Fitting a nanobody to a pentapeptide repeat-containing protein

How can one binder satisfy both greasy and charged groups on a single patch of protein? On this pentapeptide repeat-containing protein from Vampirovibrio, helical leucines and a phenylalanine lie beside loops bearing lysine, arginine and glutamate. A partner has to cover the former without stranding the latter. All structures and binding outcomes here come from computer prediction, not from measurement.

The target sequence: MADSHALNLIQEERYLEFNNYVDNAGGVVDLTGAHLRAYDLRKFKLQKADLSGAYLRSADLRSLDLSLARLDGASMKEAKVSGVLFPRYLSAQEIQLSLTFGTRLRADLQLMSLE

The starting nanobody: QVQLQESGGGLVQAGGSLRLSCAASGNTSGIKAMGWYRQAPGKEREFVAGIFIDGLIFYADSVKGRFTISRDNAKNTVYLQMNSLKPEDTAVYYCAVTTISPRNSDLLTTYWGQGTQVTVSS

The two are predicted to dock like this:
């Protein structure tokens, strides 16, 4: 269940307040299942966000570092992703599928392997 | 702008087959992918099958092995061969074409057909 306060700050474009809120929480925020269609997310600190199952259709994610975020189960048809660092467990093929067809992102067990 | 013309829907008995067609016309130079979605009454529109311009193909798990997507590159036409149809395949089927802007690679646009009804009777 998404943090309703954090989600409200995103939906109102209050990125300074969101970023302070997240900083006070150690960089983490629960945005699981959040409805973020078409939002400009570029000014929000999402590096450690839990975006599992989030609806990111047409969202603007450009240049975000999401490498430590959770994105499994999210869908991002037509999202803008130039320069995004994705979590290592998401294959390029899975990302391309979601961007093009809106499929939900699936973790690749082979890519989840540690050294 | 891309215009889509779908055909091939109808009523069929369980176990039967149908072939859907979708022809894209207009400004087709930016087509990245073509595909099929479906929507049953009271359900969300769901992905069925897609084909990228380079030939890469994907299927939803529920249709894998029964449905085949193909494309005629010269005619910008995508086909969905639906075999071994089940009553749960009953839905409005939508053709979709995704284009990418030559001037801005962050601009993906999806064009939708009007939909064609597929009804599978038991």
């Amino acid at each position: 269940m998404a943090d309703s306060h954090a989600l409200n700050l995103i939906q109102e474009e209050r990125y300074l307040e969101f970023n302070n809120y997240v900083d006070n929480a150690g960089g983490v925020v629960d945005l699981t299942g959040a409805h973020l269609r078409a939002y400009d997310l570029r000014k929000f600190k999402l590096q450690k966000a839990d975006l599992s199952g989030a609806y990111l259709r047409s969202a603007d994610l450009r240049s975000l570092d999401l490498s430590l975020a959770r994105l499994d189960g999210a869908s991002m048809k037509e999202a803008k992703v130039s320069g995004v660092l994705f979590p290592r467990y998401l294959s390029a093929q899975e990302i391309q599928l979601s961007l093009t067809f809106g499929t939900r992102l699936r973790a690749d067990l082979q890519l989840m392997s540690l050294e | 702008q891309v215009q889509l013309q779908e055909s091939g829907g109808g009523l069929v008995q369980a176990g039967g087959s149908l072939r859907l067609s979708c022809a894209a016309s207009g400004n087709t130079s930016g087509i990245k992918a073509m595909g099929w979605y479906r929507q049953a009454p009271g359900k969300e529109r769901e992905f069925v099958a897609g084909i990228f311009i380079d030939g890469l193909i994907f299927y939803a798990d529920s249709v894998k092995g029964r449905f085949t997507i193909s494309r005629d590159n010269a005619k910008n036409t995508v086909y969905l061969q639906m075999n071994s149809l089940k009553p749960e395949d009953t839905a409005v089927y939508y053709c979709a074409v995704t284009t990418i802007s030559p001037r801005n690679s962050d601009l993906l646009t999806t064009y939708w057909g009007q939909g064609t009804q597929v009804t599978v009777s038991s």

Numbering runs sequentially along each chain, without an antibody scheme. At the start, the binder's Ala33, Tyr37, Phe47 and Phe52 gather around target Phe101, while Asp106, Leu108 and Thr110 in its CDR3 meet the target's loops. Each step applies mutations to the running best binder, and they are carried forward only if the prediction improves.

1. Assume p.Gly50Asn + p.Asp106Ile were introduced. Is binding predicted to drop? Yes, steeply, and the model cannot place the variant with confidence. In the starting binder, Gly50 grazes target Phe101, while Asp106 forms a salt bridge with target Arg62, rests on Lys80 and hydrogen-bonds to Ser82. Isoleucine cannot make those polar bonds, and asparagine may crowd Phe101; either could be responsible.

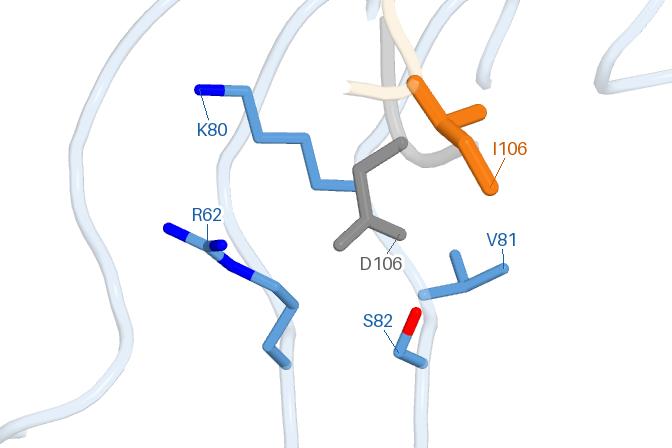
Binder p.Asp106Ile near target Arg62, Lys80, Val81 and Ser82, with the old side chain gray, the new one orange and target residues blue. The close-ups each come from a single predicted structure, whose polar contacts are dashed; the text counts only contacts that most of the models share.

2. Does the p.Phe58His + p.Ser105Pro variant bind less well in the model? No, it is predicted to bind far better and becomes the running best. In CDR2, Phe58 lies against target Gln93 and Leu97, whereas the smaller, more polar histidine keeps only Leu97. Position 105 has no lasting contact before or after, though proline may stiffen CDR3. The contacts alone don't explain the gain, and neither mutation can claim it separately.

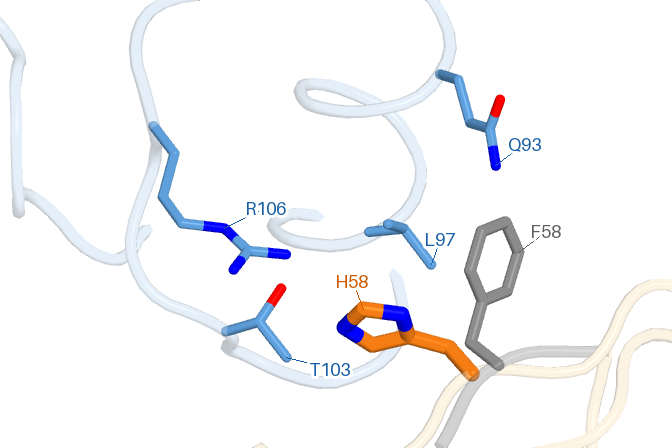
Binder p.Phe58His with target Gln93, Leu97, Thr103 and Arg106.

3. Does p.Phe52Trp + p.Leu56Trp + p.Asp106Asn + p.Leu108Phe improve predicted recognition? No, it worsens greatly, leaving no reliable binding geometry. In the running best, Phe52 sits against target Leu97, Thr100 and Phe101, Leu56 against Gln93, and Leu108 against Glu78 and Leu99. All three grow and may no longer fit. Asp106, which now hydrogen-bonds to target Ser82 and the backbone of Val81 and Ser82, also loses its charge.

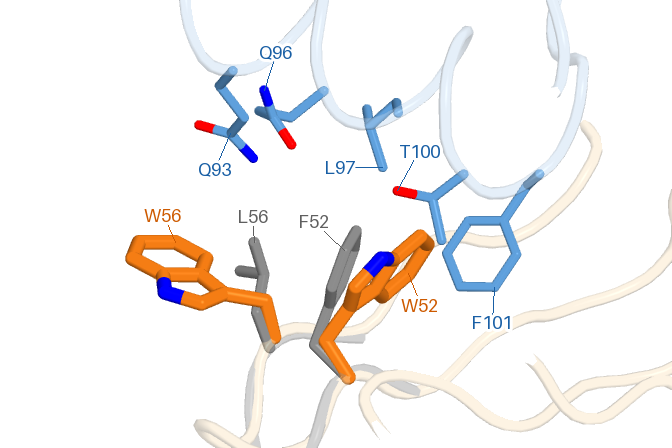
Binder p.Phe52Trp + p.Leu56Trp with target Gln93, Gln96, Leu97, Thr100 and Phe101.

4. Will p.Ile51Lys + p.Asp106Glu let the binder engage more strongly? No, predicted binding is weaker. Position 51 only brushes target Phe101 with either residue. The longer Glu106 forms a salt bridge with target Arg62 and touches Ser82, but gives up aspartate's hydrogen bonds and its contact with Lys80. That may be a poor trade, although a charge at position 51 could also unsettle CDR2.

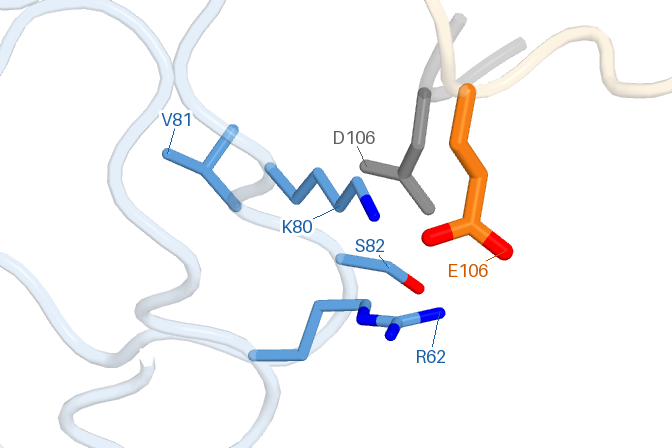
Binder p.Asp106Glu with target Arg62, Lys80, Val81 and Ser82.

5. Would the p.Phe52Trp + p.Leu108Met variant bind less well than the running best? Yes, far less well by prediction, with no dependable pose. Both mutations are hydrophobic replacements, so shape is the likelier issue. Tryptophan may be too broad for Phe52's place on the target helix, and flexible methionine may fill the space by target Glu78 and Leu99 less neatly than leucine.

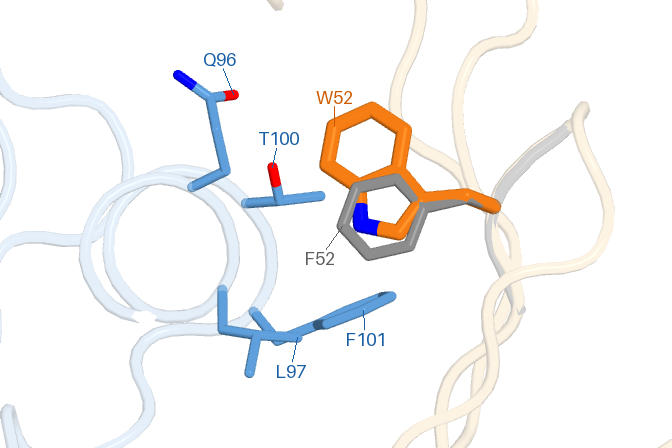
Binder p.Phe52Trp with target Gln96, Leu97, Thr100 and Phe101.

6. Assume p.Thr98Phe + p.Thr110Ser were introduced. Is binding predicted to drop? Yes, sharply, and the binder's placement becomes uncertain. Thr98 in CDR3 nestles against target Thr100, where a ring may not fit. Thr110 hydrogen-bonds to target Lys77 and Glu78 and leans on Lys77. Serine retains the hydroxyl but lacks the methyl group that could help hold it in position.

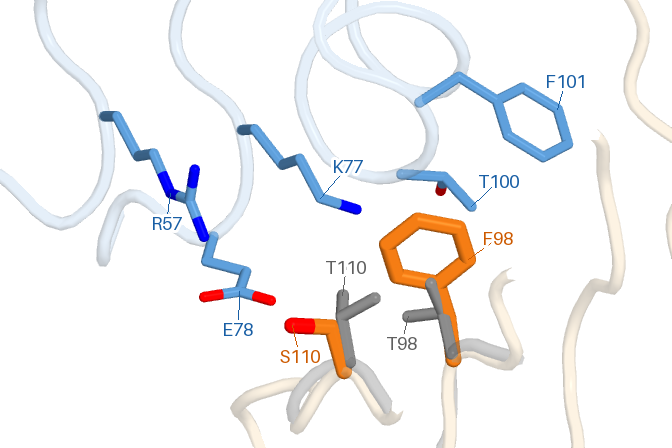
Binder p.Thr98Phe + p.Thr110Ser with target Arg57, Lys77, Glu78, Thr100 and Phe101.

7. Does the p.Ile51Val + p.Leu56Phe variant bind less well in the model? Yes, much less well, and no convincing complex emerges. Ile51 hardly reaches target Phe101, and Leu56 contacts Gln93, so these modest contacts don't readily explain such a loss. Trimming one side chain while enlarging the other might shift CDR2, including Phe52.

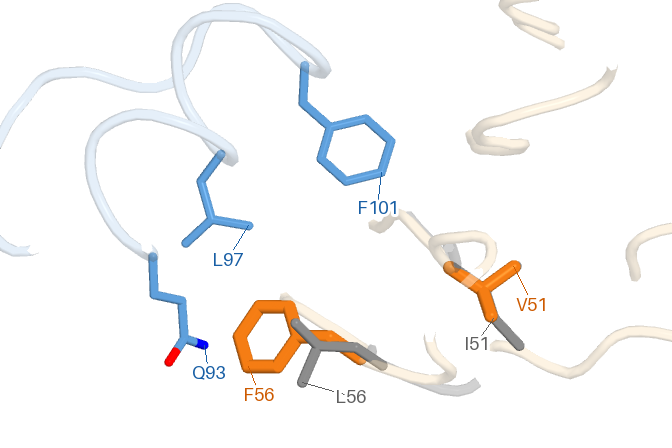
Binder p.Ile51Val + p.Leu56Phe with target Gln93, Leu97 and Phe101.

8. Does p.Gly50Ser + p.Phe52Leu improve predicted recognition? No, it falls a long way, without a trustworthy pose. Leucine stays greasy but lacks the flat ring that Phe52 lays against target Leu97, Thr100 and Phe101. Serine adds a side chain next to Phe101, where glycine may be leaving necessary room.

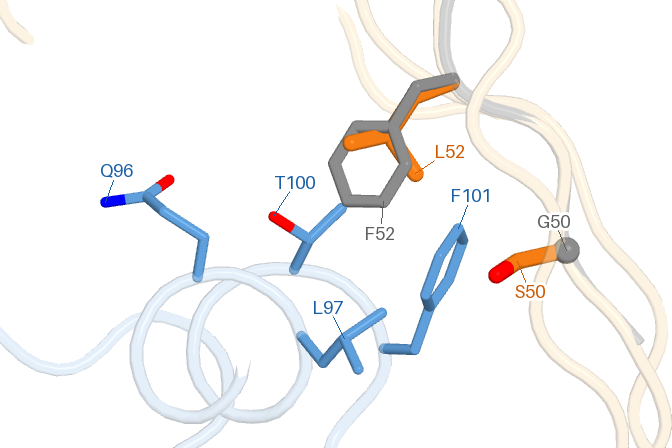
Binder p.Gly50Ser + p.Phe52Leu with target Gln96, Leu97, Thr100 and Phe101.

9. Will p.Ile51Phe + p.Phe52Trp + p.Leu108Ile + p.Thr109Gly let the binder engage more strongly? No, predicted binding is far weaker, and the model settles on no firm arrangement. Two adjacent CDR2 residues gain bulk near target Phe101. In CDR3, isoleucine moves the branch of the side chain facing target Glu78 and Leu99, while glycine may loosen the backbone where Thr109 skims Glu78. Their effects cannot be separated.

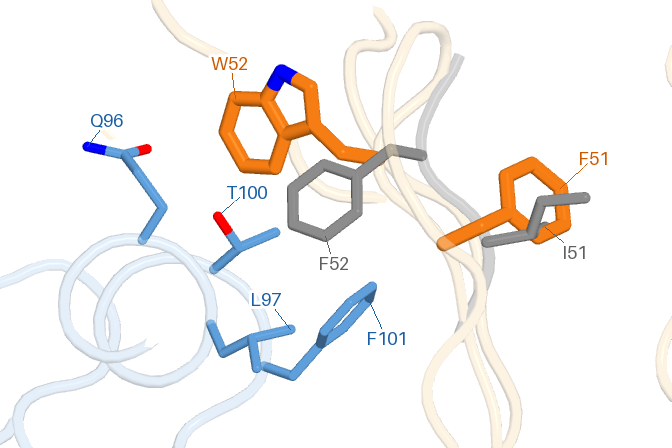
Binder p.Ile51Phe + p.Phe52Trp with target Gln96, Leu97, Thr100 and Phe101.

10. Would the p.Gly50Thr + p.Phe52Tyr + p.Leu108Phe + p.Thr110Val variant bind less well? Yes, the prediction is far poorer and its pose unreliable. Threonine and tyrosine bring extra bulk and hydroxyls toward target Phe101, and phenylalanine enlarges the residue against target Leu99. Valine mimics Thr110's shape but cannot make side-chain hydrogen bonds at target Lys77 and Glu78. Any of these could contribute.

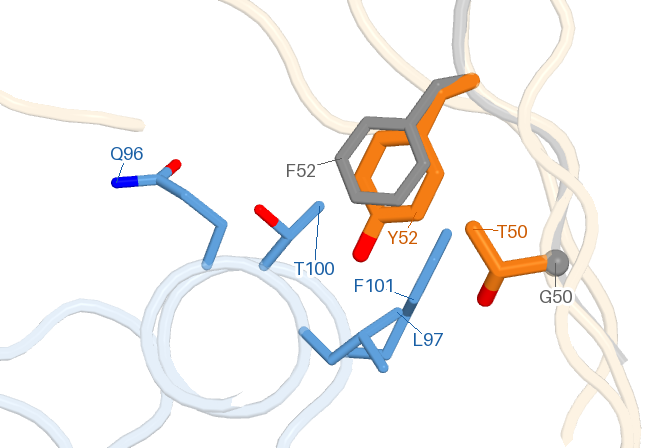
Binder p.Gly50Thr + p.Phe52Tyr with target Gln96, Leu97, Thr100 and Phe101.

11. Assume p.Lys32Leu + p.Ser101Asp + p.Asn104Asp + p.Leu107Ile were introduced. Is binding predicted to drop? No, it is predicted to rise, and all four join the running best. Lys32 in CDR1 hydrogen-bonds to target Gln96 and Thr100, while leucine merely grazes Thr100. The three CDR3 positions make no persistent contact either way, so direct contacts don't account for the improvement. A more negative binder may suit the site's lysines and arginines.

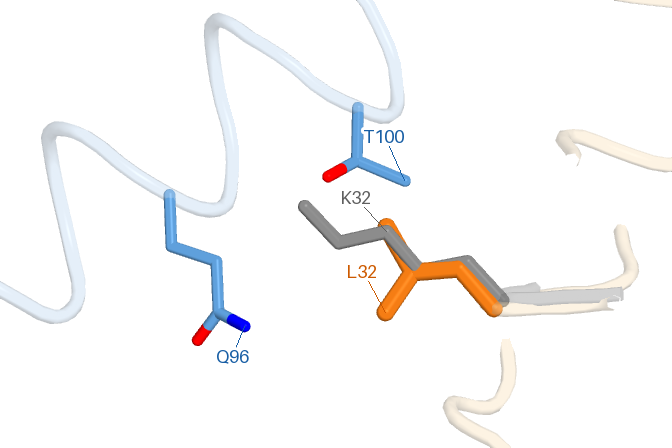
Binder p.Lys32Leu with target Gln96 and Thr100.

12. Does the p.Thr98Ile + p.Asp106Thr + p.Leu108Arg + p.Thr109Ser variant bind less well in the model? Yes, by a wide margin, with no credible placement. Asp106 now rests against target Arg62 as well as Lys80 and Ser82, keeping its hydrogen bonds; threonine removes its charge. Arginine puts a positive group where Leu108 covers target Leu99, possibly a mismatch despite nearby Glu78. The smaller changes beside target Thr100 and Glu78 may matter too.

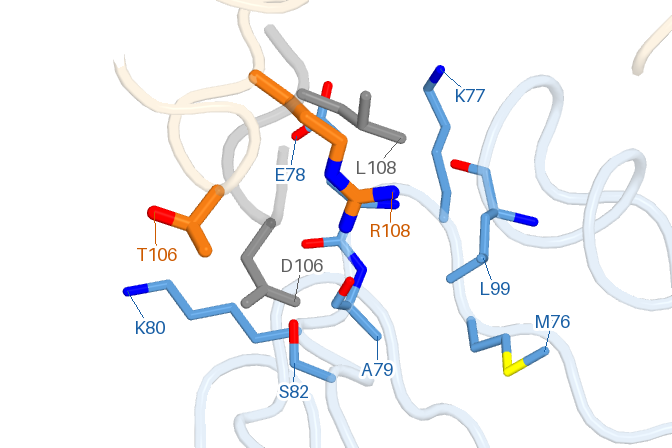
Binder p.Asp106Thr + p.Leu108Arg with target Met76, Lys77, Glu78, Ala79, Lys80, Ser82 and Leu99.

13. Does p.Met34Ile + p.Asp106Glu + p.Leu108Tyr + p.Thr109Tyr improve predicted recognition? No, it is much worse, and the complex is poorly defined. Glutamate may again be too long for Asp106's hydrogen bonds to target Val81 and Ser82, and two tyrosines could crowd target Glu78. Met34 in CDR1 has only a glancing contact with target Phe101, so its role is unclear.

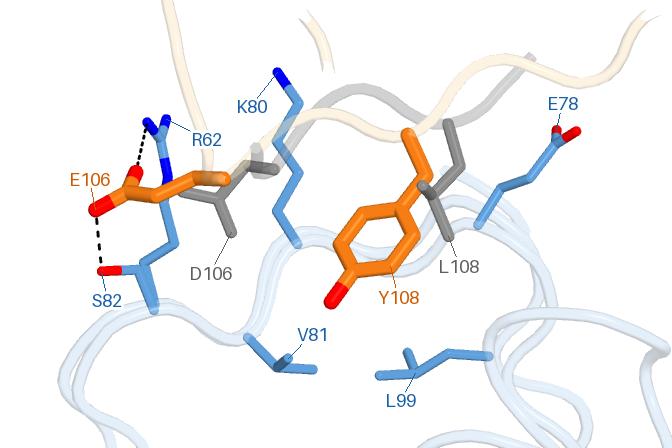
Binder p.Asp106Glu + p.Leu108Tyr with target Arg62, Glu78, Lys80, Val81, Ser82 and Leu99.

14. Will p.Phe52Pro + p.Thr98Ser + p.Leu108Val + p.Thr110Ser let the binder engage more strongly? No, far less strongly by prediction, and no pose stands out. Proline removes the ring that now spans target Gln96, Leu97, Thr100 and Phe101, and may distort CDR2. The other mutations each shave a carbon from residues touching target Thr100, Leu99 and Lys77, respectively, plausibly leaving gaps.

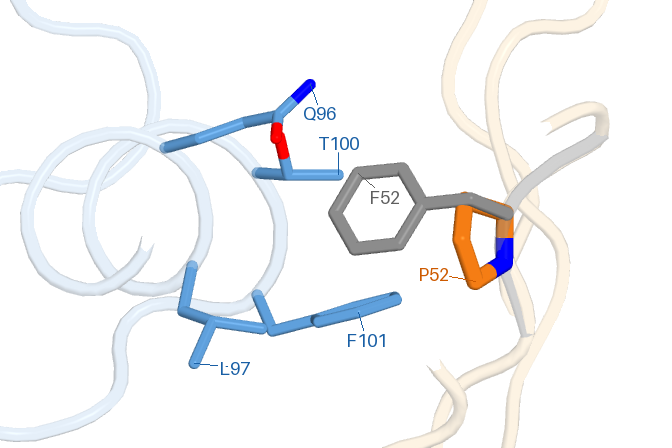
Binder p.Phe52Pro with target Gln96, Leu97, Thr100 and Phe101.

15. Would the p.Asp54Ser + p.Asp101Ser + p.Ile107Tyr + p.Thr109Lys variant bind less well? Yes, it is predicted to bind far less well. Tyr107 gains a contact with target Lys80, Lys109 skims Glu78 just as threonine does, and positions 54 and 101 still have no stable contact. None of that explains the loss. Removing two acids and adding a lysine does make the binder more positive, which would fit the charge interpretation of step 11.

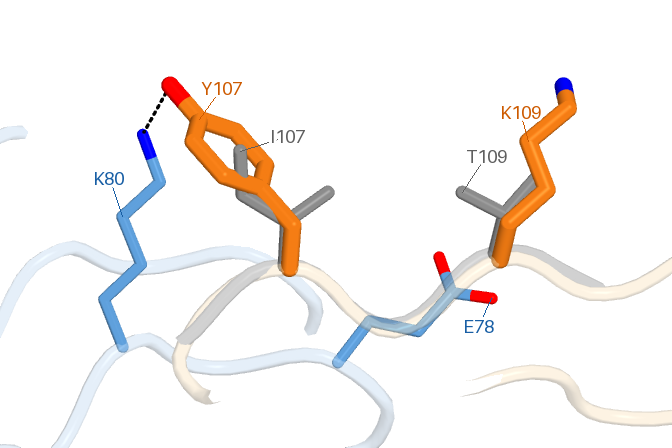
Binder p.Ile107Tyr + p.Thr109Lys with target Glu78 and Lys80.

16. Assume p.Leu32Thr + p.Asp106Leu + p.Leu108Ile + p.Thr109Pro were introduced. Is binding predicted to drop? Yes, heavily, with no well-supported pose. Leucine cannot reproduce Asp106's side-chain hydrogen bonding at target Val81 and Ser82. Isoleucine reshapes the contact with target Leu99, and proline may bend the backbone beside Glu78. Leu32 scarcely meets target Thr100, making its replacement a less obvious cause.

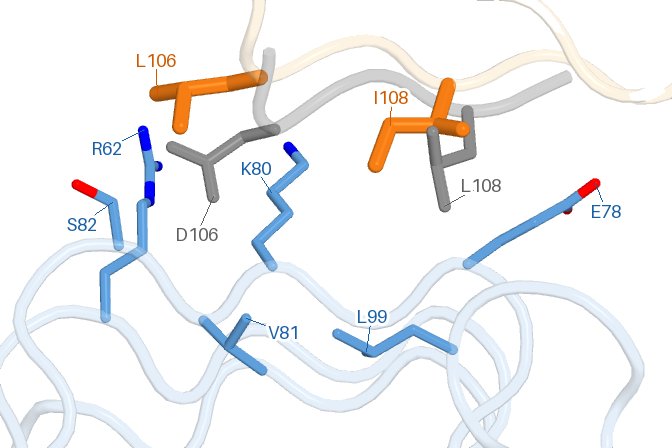
Binder p.Asp106Leu + p.Leu108Ile with target Arg62, Glu78, Lys80, Val81, Ser82 and Leu99.

The best design overall comes from step 11 and carries p.Lys32Leu + p.Phe58His + p.Ser101Asp + p.Asn104Asp + p.Ser105Pro + p.Leu107Ile. It is predicted to bind far better than the start, with moderate confidence in the modelled interface.

Its sequence: QVQLQESGGGLVQAGGSLRLSCAASGNTSGILAMGWYRQAPGKEREFVAGIFIDGLIHYADSVKGRFTISRDNAKNTVYLQMNSLKPEDTAVYYCAVTTIDPRDPDILTTYWGQGTQVTVSS

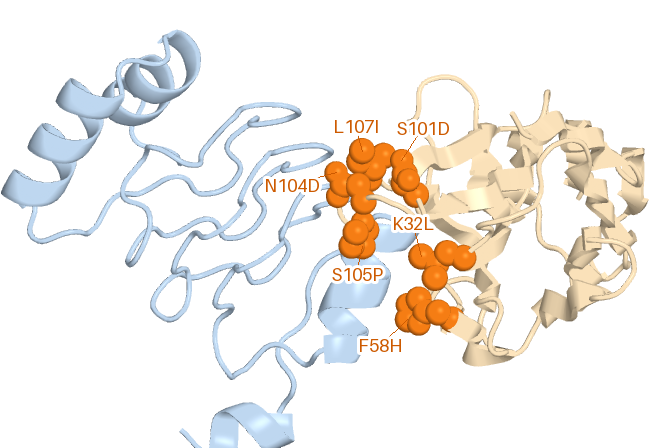
The final complex, with the target pale blue, the binder pale orange and side chains that differ from the start as orange spheres.

So what does this target want? On its helix, the predictions favor a close fit around Phe101: binder Ala33 and Phe47 against it, Tyr37 hydrogen-bonding to its backbone, and a phenylalanine at 52 that also covers Gln96, Leu97 and Thr100. Binder His58 meets target Leu97, and a compact Thr98 meets target Thr100.

At the target's loops, they favor a short acid at binder position 106 for Val81 and Ser82, a leucine at 108 for Glu78 and Leu99, and a threonine at 110 for Lys77 and Glu78.

They discourage resizing binder Phe52 or Leu108, replacing Asp106, giving position 50 a side chain and, more tentatively, adding positive charge. Mutations always come in groups here, so these preferences are inferences. The predicted gains come from keeping the central contacts and changing the residues around them.